Mutating a minibinder against an Alistipes YhcH/YjgK/YiaL family protein

The target is a YhcH/YjgK/YiaL family protein from Alistipes, or possibly one domain of it: MILDTVSRLSRYAALNPLFLRAAEYLRRSDLNLMADGRYEISGEDAFLTLTRSSLRLSTEASLEAHRLYADIQIVLSGEEGYGWRSVASCTAPRGTYCAERDILFYDDRPDTFLTLRPGGMAVFFPSDAHAPLIGSGEVRKCIVKVRC

The starting design is an 80-residue minibinder: MSLREKLEEKIRGLSEETRKRILKIYNDLGFDFAAPGFDYDVEVVVKKRYVQVTLIQRSRGEERGSQRFNVMKSEEDLNQ

Predicted structure:
């Protein structure tokens, strides 16, 4: 996992060149003025979704992991908590991987928690199980998906 | 009835293009639609130029989380 500010995303381009494309898109865009919805960065290789969400208790959030995409989570307003656990340490997968959604859920509990505020960024790779939408109130966020 | 089926029923009157846009975002979101001990629901509000979709997690009737997104209507739906 990467925990940093969104302004530093391009520094990770050696891990995946699509991080540079995402960083350039985000720099050129005023996300605060954009309508909620889906925007393509580079076809299905990179895209983002702007959403508003109400938050829940940590016990109400499931760990999830992806196989085809890395998640770049960016808070635009409010504060969002995440649970985290290495997929390698998970022992309780819930069902089987759903290819249509690129997702597998786990009944394992997070062993680490983090909070993002406006300008904060978390990158979750396929090895990072994460439980989103933890806290109280509402968050507006940007979810960038980048093909691994 | 699954959350996916509830969504499809509520958007059935929209054009194929608008429904595809909605389902694409639905598939991209990491919302846990089948967690044990919760009920799931969807709200669809058709606005003049866009459709607003809210995916809702409930426990004993109380909202315990949600995700909301918008989808621009297709040309076909804008002309209705």
């Amino acid at each position: 996992m990467i925990l940093d500010t969104v302004s530093r995303l391009s520094r990770y381009a050696a891990l995946n060149p699509l991080f540079l494309r995402a960083a350039e898109y985000l720099r050129r865009s005023d996300l605060n003025l954009m309508a909620d919805g889906r925007y393509e960065i580079s076809g299905e290789d990179a895209f983002l979704t702007l959403t508003r969400s109400s938050l829940r208790l940590s016990t109400e959030a499931s760990l999830e992991a992806h196989r085809l995409y890395a998640d770049i989570q960016i808070v635009l307003s409010g504060e969002e908590g995440y649970g985290w656990r290495s997929v390698a340490s998970c022992t309780a997968p819930r069902g089987t991987y759903c290819a249509e959604r690129d997702i597998l859920f786990y009944d394992d509990r997070p062993d680490t928690f983090l909070t993002l505020r406006p300008g904060g960024m978390a990158v979750f790779f396929p090895s990072d199980a994460h439980a989103p939408l933890i806290g109280s109130g509402e968050v507006r966020k940007c979810i960038v998906k980048v093909r691994c | 009835m699954s959350l996916r089926e509830k969504l499809e029923e509520k958007i059935r009157g929209l054009s194929e293009e608008t429904r595809k846009r909605i389902l694409k975002i639905y598939n991209d979101l990491g919302f846990d639609f089948a967690a044990p001990g919760f009920d799931y629901d969807v709200e669809v509000v058709v606005k003049k130029r866009y459709v607003q979709v809210t995916l809702i997690q409930r426990s004993r009737g109380e909202e315990r989380g949600s995700q909301r997104f918008n989808v621009m209507k297709s040309e076909e739906d804008l002309n209705q």

All structures and effects on binding described here are computed, not measured.

The site spans several target strands and nearby loops. The binder's second helix lies against target Arg38, Phe47 and Arg101, and the loop after it reaches target Ser62, Arg94 and Leu133. The binder's third strand pairs with the backbone of target Arg52 and Ser54. Each variant is made from the best design so far and compared with it, and only an improvement is carried forward.

The first variant is p.Asp28Trp, in the second helix, where the aspartate forms a salt bridge with target Arg38 and rests against Phe47. Our model suggests that this mutation hinders recognition of the target. The tryptophan contacts target Phe47, Tyr69 and Asp102, but the salt bridge is gone, as is a backbone hydrogen bond from binder Phe31 to target Arg101. Added bulk seems a poor substitute for the charge pair.

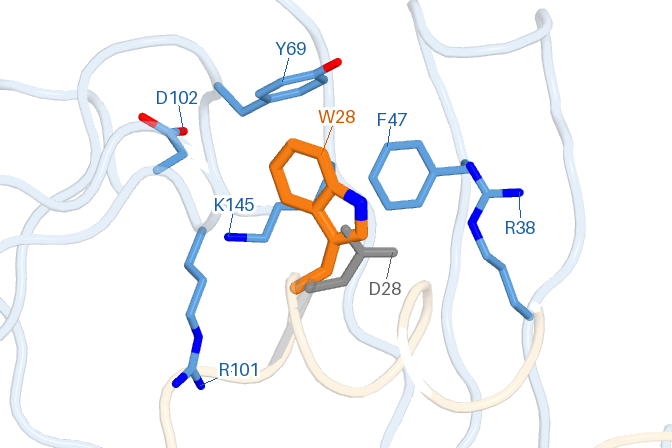
p.Asp28Trp, with the old side chain gray, the new one orange and target residues, including Arg38, Phe47 and Tyr69, blue. Each close-up shows one of several predicted models, with close polar atoms joined by dashes; only those that persist from model to model count as bonds in the text.

Next, p.Asp28Trp + p.Arg64Ile combines that mutation with one in the third strand, where Arg64 lies against target Glu60 and forms a salt bridge with it. In this variant, predicted recognition of the target is far poorer. The binder cannot be placed reliably, so its contacts are unknown. Removing two separate salt bridges may leave it too little anchorage.

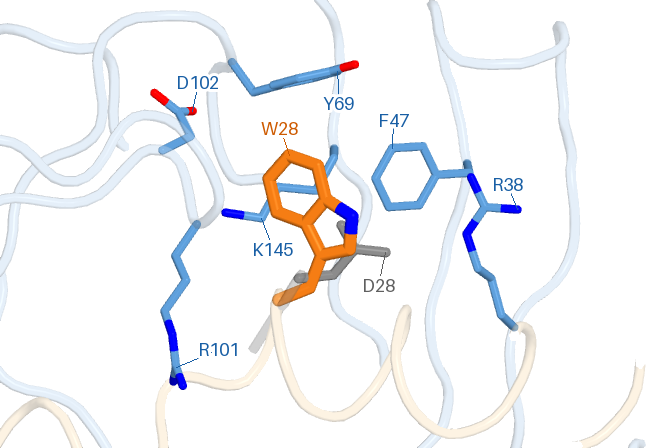
p.Asp28Trp in the double variant, with target Arg38, Phe47 and Asp102.

The mutation p.Gly30Ile adds a branched side chain to the binder loop, where glycine only grazes target Glu64, Arg101, Ile103 and Phe105. The predicted outcome is a large loss of affinity. Again, no dependable bound structure emerges. Isoleucine may crowd this spot, or the loop may need a backbone shape that glycine adopts more easily.

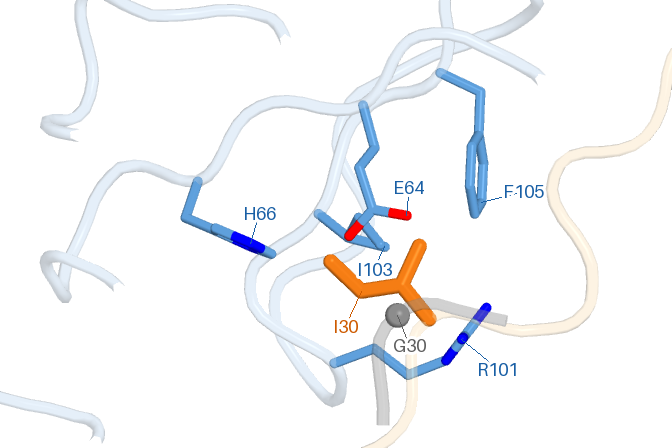
p.Gly30Ile laid onto the earlier design's pose, with target Glu64, Arg101, Ile103 and Phe105.

In p.Phe31Gln + p.Gln67Trp, both original residues touch target Leu133, one from the loop and one from the third strand. The Phe31 backbone also bonds to target Arg101. Modelled binding after these mutations is much weaker. Gln31 keeps that bond and adds one to target Arg56, and Trp67 still meets Leu133. However, binder Leu29 loses its bond to target Arg101, and binder Asp32 leaves target Ser62. The loop appears disturbed, though either mutation could be responsible.

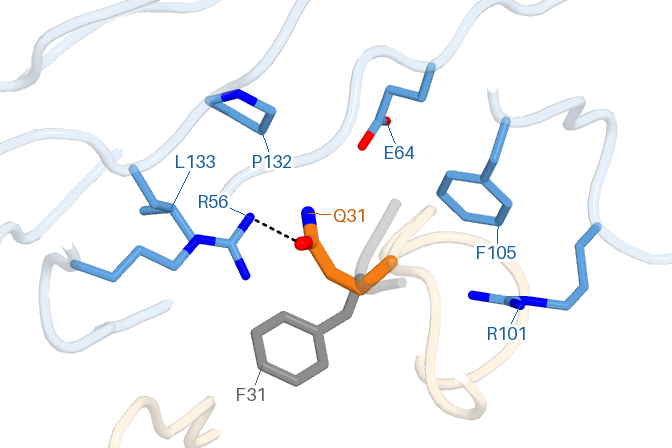
p.Phe31Gln, with target Arg56, Arg101 and Leu133.

The mutation p.Phe33Trp enlarges a loop ring that leans on target Arg101. The binder is predicted to bind about as well as before. Tryptophan only brushes Arg101, which suggests that this packing contributes little. Phe33 stays.

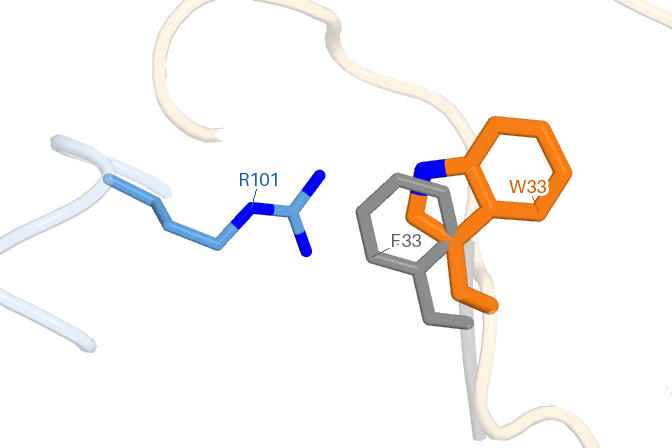
p.Phe33Trp, with target Arg101.

The variant p.Arg64Pro + p.Gln67Lys replaces two third-strand residues, which contact target Glu60 and Leu133 respectively. In predicted binding, it is far inferior to the best design so far. Pro64 has no lasting contact, Lys67 merely skims target residues such as Thr51 and Ile143, and binder Gln57 loses its bond to the Glu60 backbone. Besides removing a salt bridge, proline may distort the strand, although its effect is not isolated.

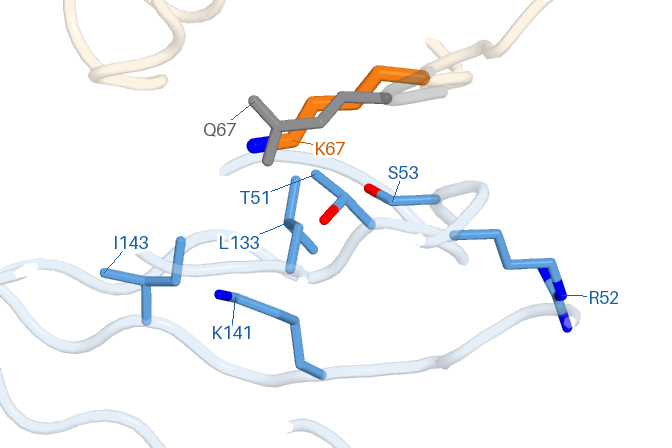
p.Gln67Lys, with target Thr51, Ser53, Leu133 and Ile143.

In the first helix, p.Arg4Lys changes a residue that forms a salt bridge with target Glu100. Our model suggests that it leaves recognition essentially unaffected. Lysine makes the same bridge, so either positive side chain seems adequate. Arg4 stays.

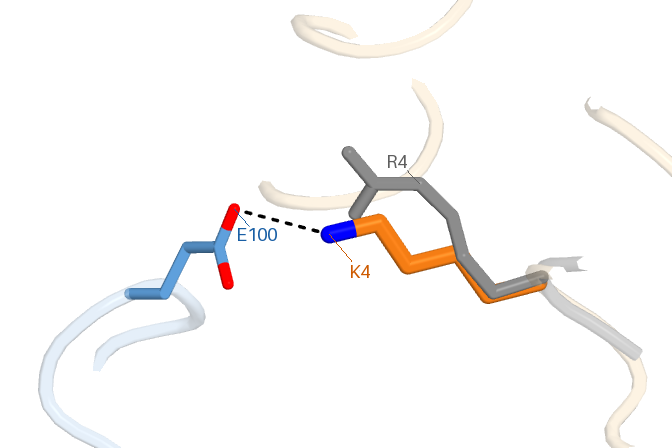
p.Arg4Lys, with target Glu100.

The variant p.Gly30His + p.Asn70Asp alters the loop glycine near target Glu64 and a third-strand asparagine that touches target Asp36. Here, computed recognition of the target is poorer. His30 hydrogen bonds to target Glu64, His66 and Lys145, while Asp70 sets a negative charge beside Asp36. New bonds need not mean a net gain: loop strain or the cost of burying polar groups might outweigh them, but this pair does not separate the two mutations.

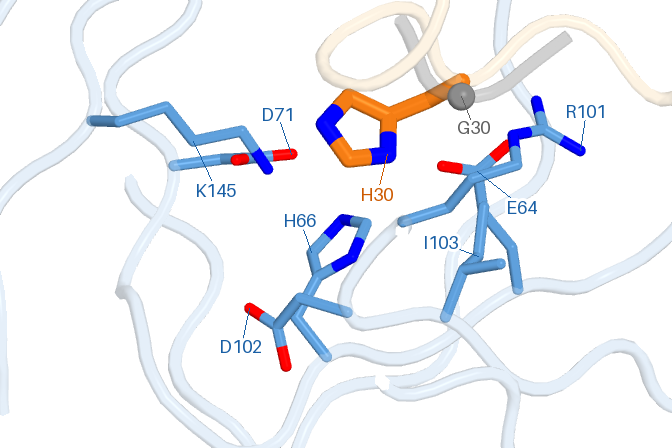
p.Gly30His, with target Glu64, His66, Ile103 and Lys145.

Further along the loop, p.Ala35Trp + p.Pro36Phe replaces an alanine in faint contact with target Ser62 and Arg94, and a proline resting on Arg94. The predicted outcome is a loss of affinity. Trp35 lies against target Glu60, Ala61 and Arg94, but Phe36 finds no stable partner, and binder Asp32 shifts its salt bridge from target Arg94 to Arg56. The two large rings may rearrange the loop unfavorably.

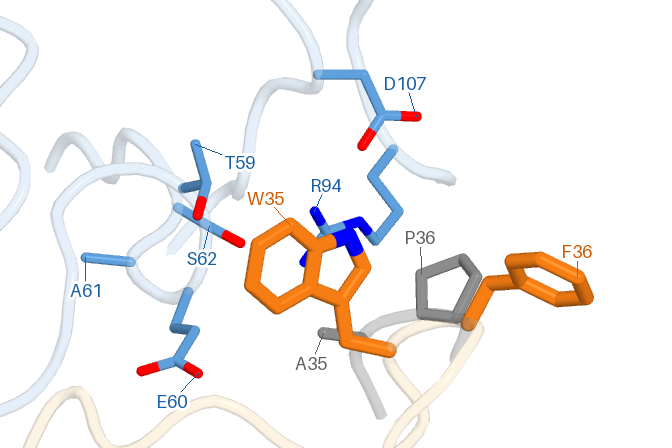
p.Ala35Trp + p.Pro36Phe, with target Glu60, Ala61, Ser62 and Arg94.

The mutation p.Ala34Asp puts a charge at a loop position with no consistent target contact. Predicted binding after this change is stronger, and the variant becomes the best design so far. Asp34 has no consistent contact either, while binder Asp28 loses its bridge to target Arg38 and binder Pro36 its packing against target Arg94. The contacts do not explain the gain.

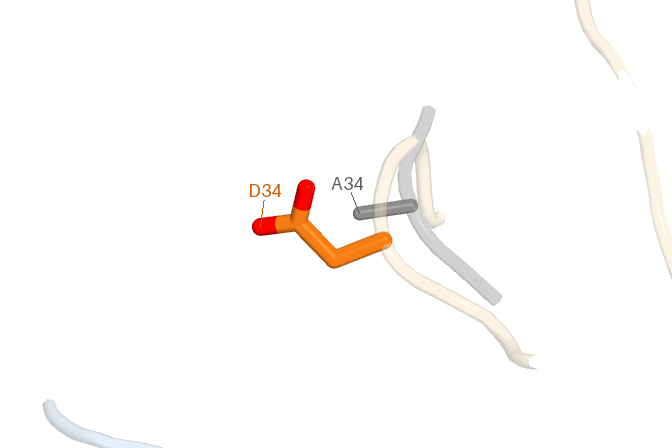
p.Ala34Asp, with no target residue near enough to draw.

With Asp34 in place, p.Lys24Arg + p.Phe33Ser changes the second helix and the loop. Lys24 lies against target Arg38, despite their like charges, and pairs with target Glu44, while Phe33 touches target Arg101. These mutations are expected to make the binder bind better, and both are kept. Arg24 retains the lysine's contacts, and Ser33 has no persistent ones. Binder Tyr26 now rests on Arg101, and the bridge from binder Asp28 to Arg38 returns, although binder Leu29 loses its bond to Arg101. The helix may sit better, but neither mutation can be credited alone.

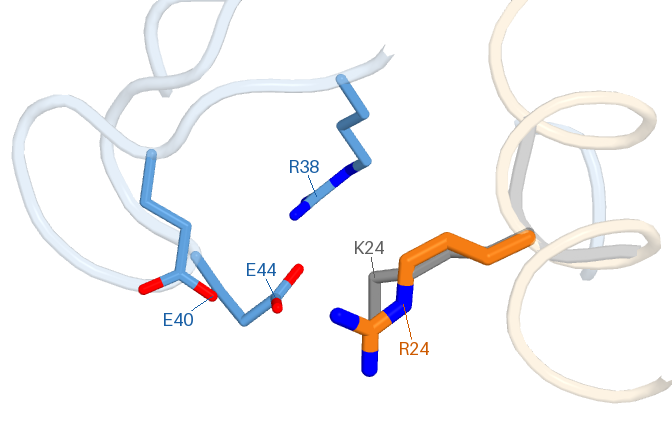
p.Lys24Arg, with target Arg38, Glu40 and Glu44.

Next, p.Asp34Glu + p.Asn70Asp lengthens the loop acid, which now just reaches target Arg94, and revisits the asparagine against target Asp36. In predicted binding, this variant is superior to the best design so far and replaces it. Glu34 still only grazes Arg94, and Asp70 stays against Asp36 despite their like charges. Binder Ser66 moves a backbone bond from target Ser54 to Ser53, binder Arg68 gains one to target Thr51, and binder Phe31 regains target Leu133. A better seated strand could account for the gain. Since p.Asn70Asp also appeared in a poorer variant, its own value is uncertain.

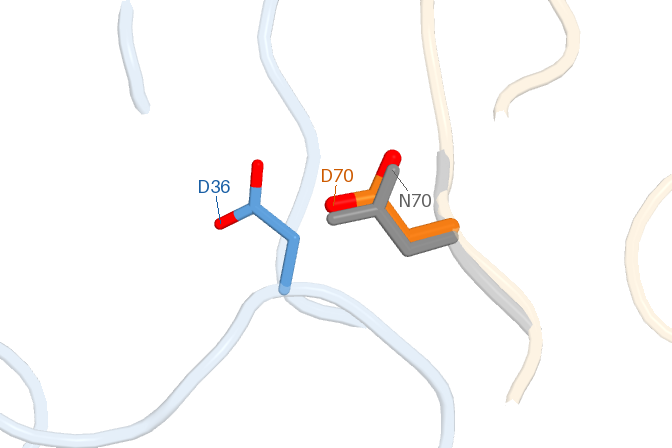
p.Asn70Asp, with target Asp36.

The variant p.Arg64Tyr + p.Asp70Ile removes two third-strand charges, one paired with target Glu60 and the other beside target Asp36. Our model suggests that this hinders recognition. Tyr64 contacts target Arg56, Leu57 and Glu60 and bonds to the Leu57 backbone, while Ile70 still touches Asp36. The added packing probably fails to repay the lost salt bridge and the lost contact of binder Phe31 with target Leu133.

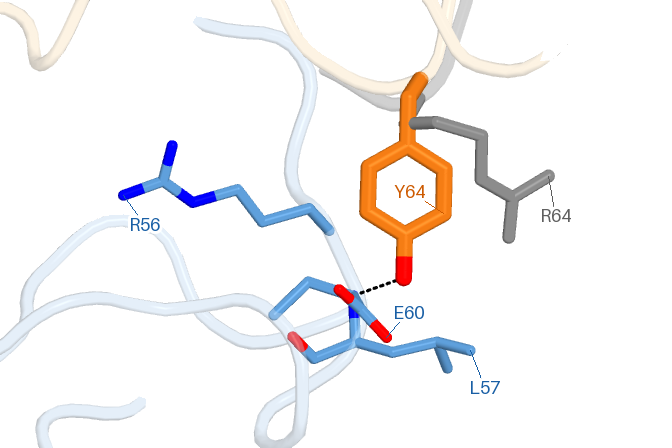
p.Arg64Tyr, with target Arg56, Leu57 and Glu60.

In the second helix, p.Tyr26Ala trims a residue that lies against target Arg101 and makes a backbone hydrogen bond to it. In this variant, modelled recognition is far poorer. Alanine keeps neither contact, and binder Phe31 leaves target Leu133. An aromatic ring offers a broad surface for arginine, and this one may also help position the neighboring loop.

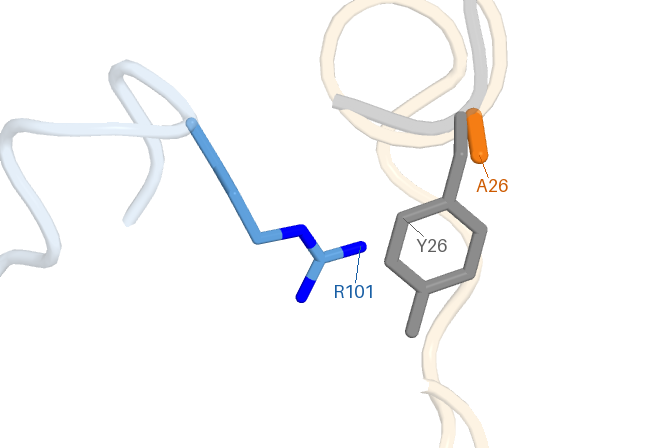
p.Tyr26Ala, with target Arg101.

The pair p.Ala35Thr + p.Ser66Tyr changes the loop alanine near target Ser62 and Arg94, and a strand serine that hydrogen bonds to target Ser53 and Ser54. The predicted outcome is a large loss of affinity. Thr35 bonds to Arg94, and Tyr66 keeps the backbone pairing with Ser54 while reaching target Glu138. Yet binder Phe31, Phe38 and Gln57 lose contacts with target Leu133, Glu60 and Arg56, respectively. Accommodating the larger residues may pull other parts of the interface apart.

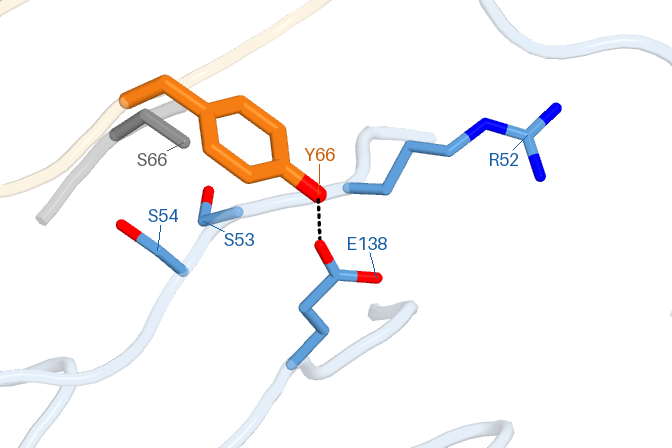
p.Ser66Tyr, with target Ser53, Ser54 and Glu138.

The variant p.Tyr26Glu + p.Phe31Gln swaps the rings resting on target Arg101 and Leu133 for polar side chains. Computed binding after these mutations is much weaker. Glu26 forms a salt bridge with Arg101, and Gln31 keeps its backbone bond to that arginine but does not pack against Leu133. As with earlier changes at these positions, losing ring packing appears costly, even with a new charge pair.

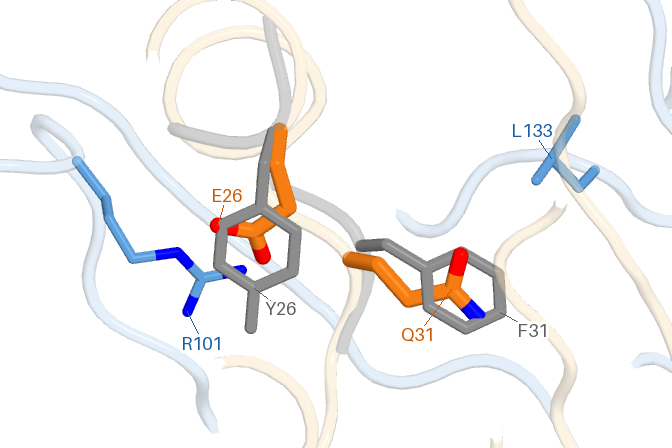
p.Tyr26Glu + p.Phe31Gln, with target Arg101 and Leu133.

In p.Pro36Asp + p.Arg64Trp, the original loop proline lightly touches target Arg94, and the strand arginine pairs with target Glu60. The mutations are predicted to make the binder bind worse. Asp36 finds no steady partner, Trp64 rests on Glu60 without a salt bridge, and binder Phe31 leaves target Leu133. This fits a preference for positive charge at position 64, although Arg64 is never mutated alone.

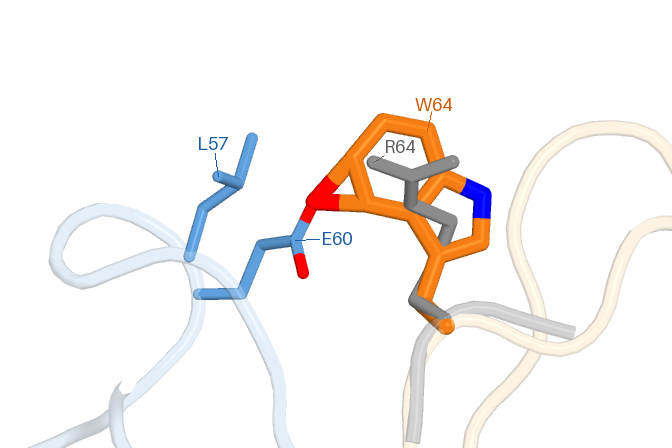
p.Arg64Trp, with target Leu57 and Glu60.

The best design overall carries p.Lys24Arg + p.Phe33Ser + p.Ala34Glu + p.Asn70Asp. It has a confidently modelled interface and is predicted to bind far better than the start: MSLREKLEEKIRGLSEETRKRILRIYNDLGFDSEAPGFDYDVEVVVKKRYVQVTLIQRSRGEERGSQRFDVMKSEEDLNQ

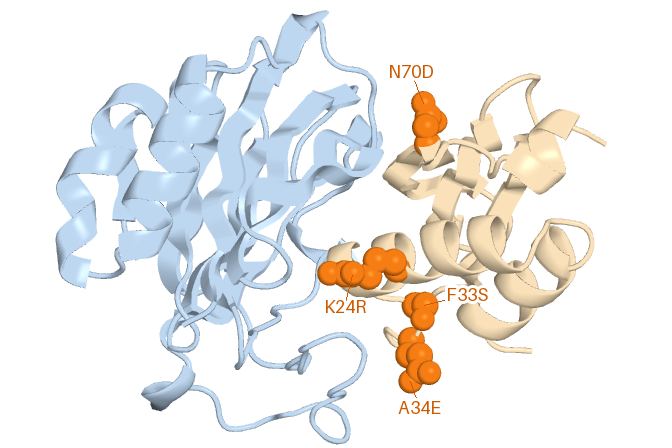
The final complex, with the target pale blue, the binder pale orange and side chains that differ from the start as orange spheres.

Against this target, the predictions favor an aromatic residue at binder position 26 for target Arg101, an acid at 28 for target Arg38, and glycine at 30, each supported by a single mutation. Paired mutations suggest, less directly, phenylalanine at 31 for target Leu133, arginine at 64 for target Glu60, and a small residue at 66 in a strand that pairs with target Arg52 and Ser54. The favored design also keeps salt bridges from binder Arg24 and Asp32 to target Glu44 and Arg94, respectively. Binder positions 4 and 33 tolerate the changes tried, and 34 favors an acid despite little direct contact. The predictions argue against proline in the pairing strand, polar replacements for the rings at 26 and 31, and bulky residues that gain local contacts at the expense of existing salt bridges or loop packing.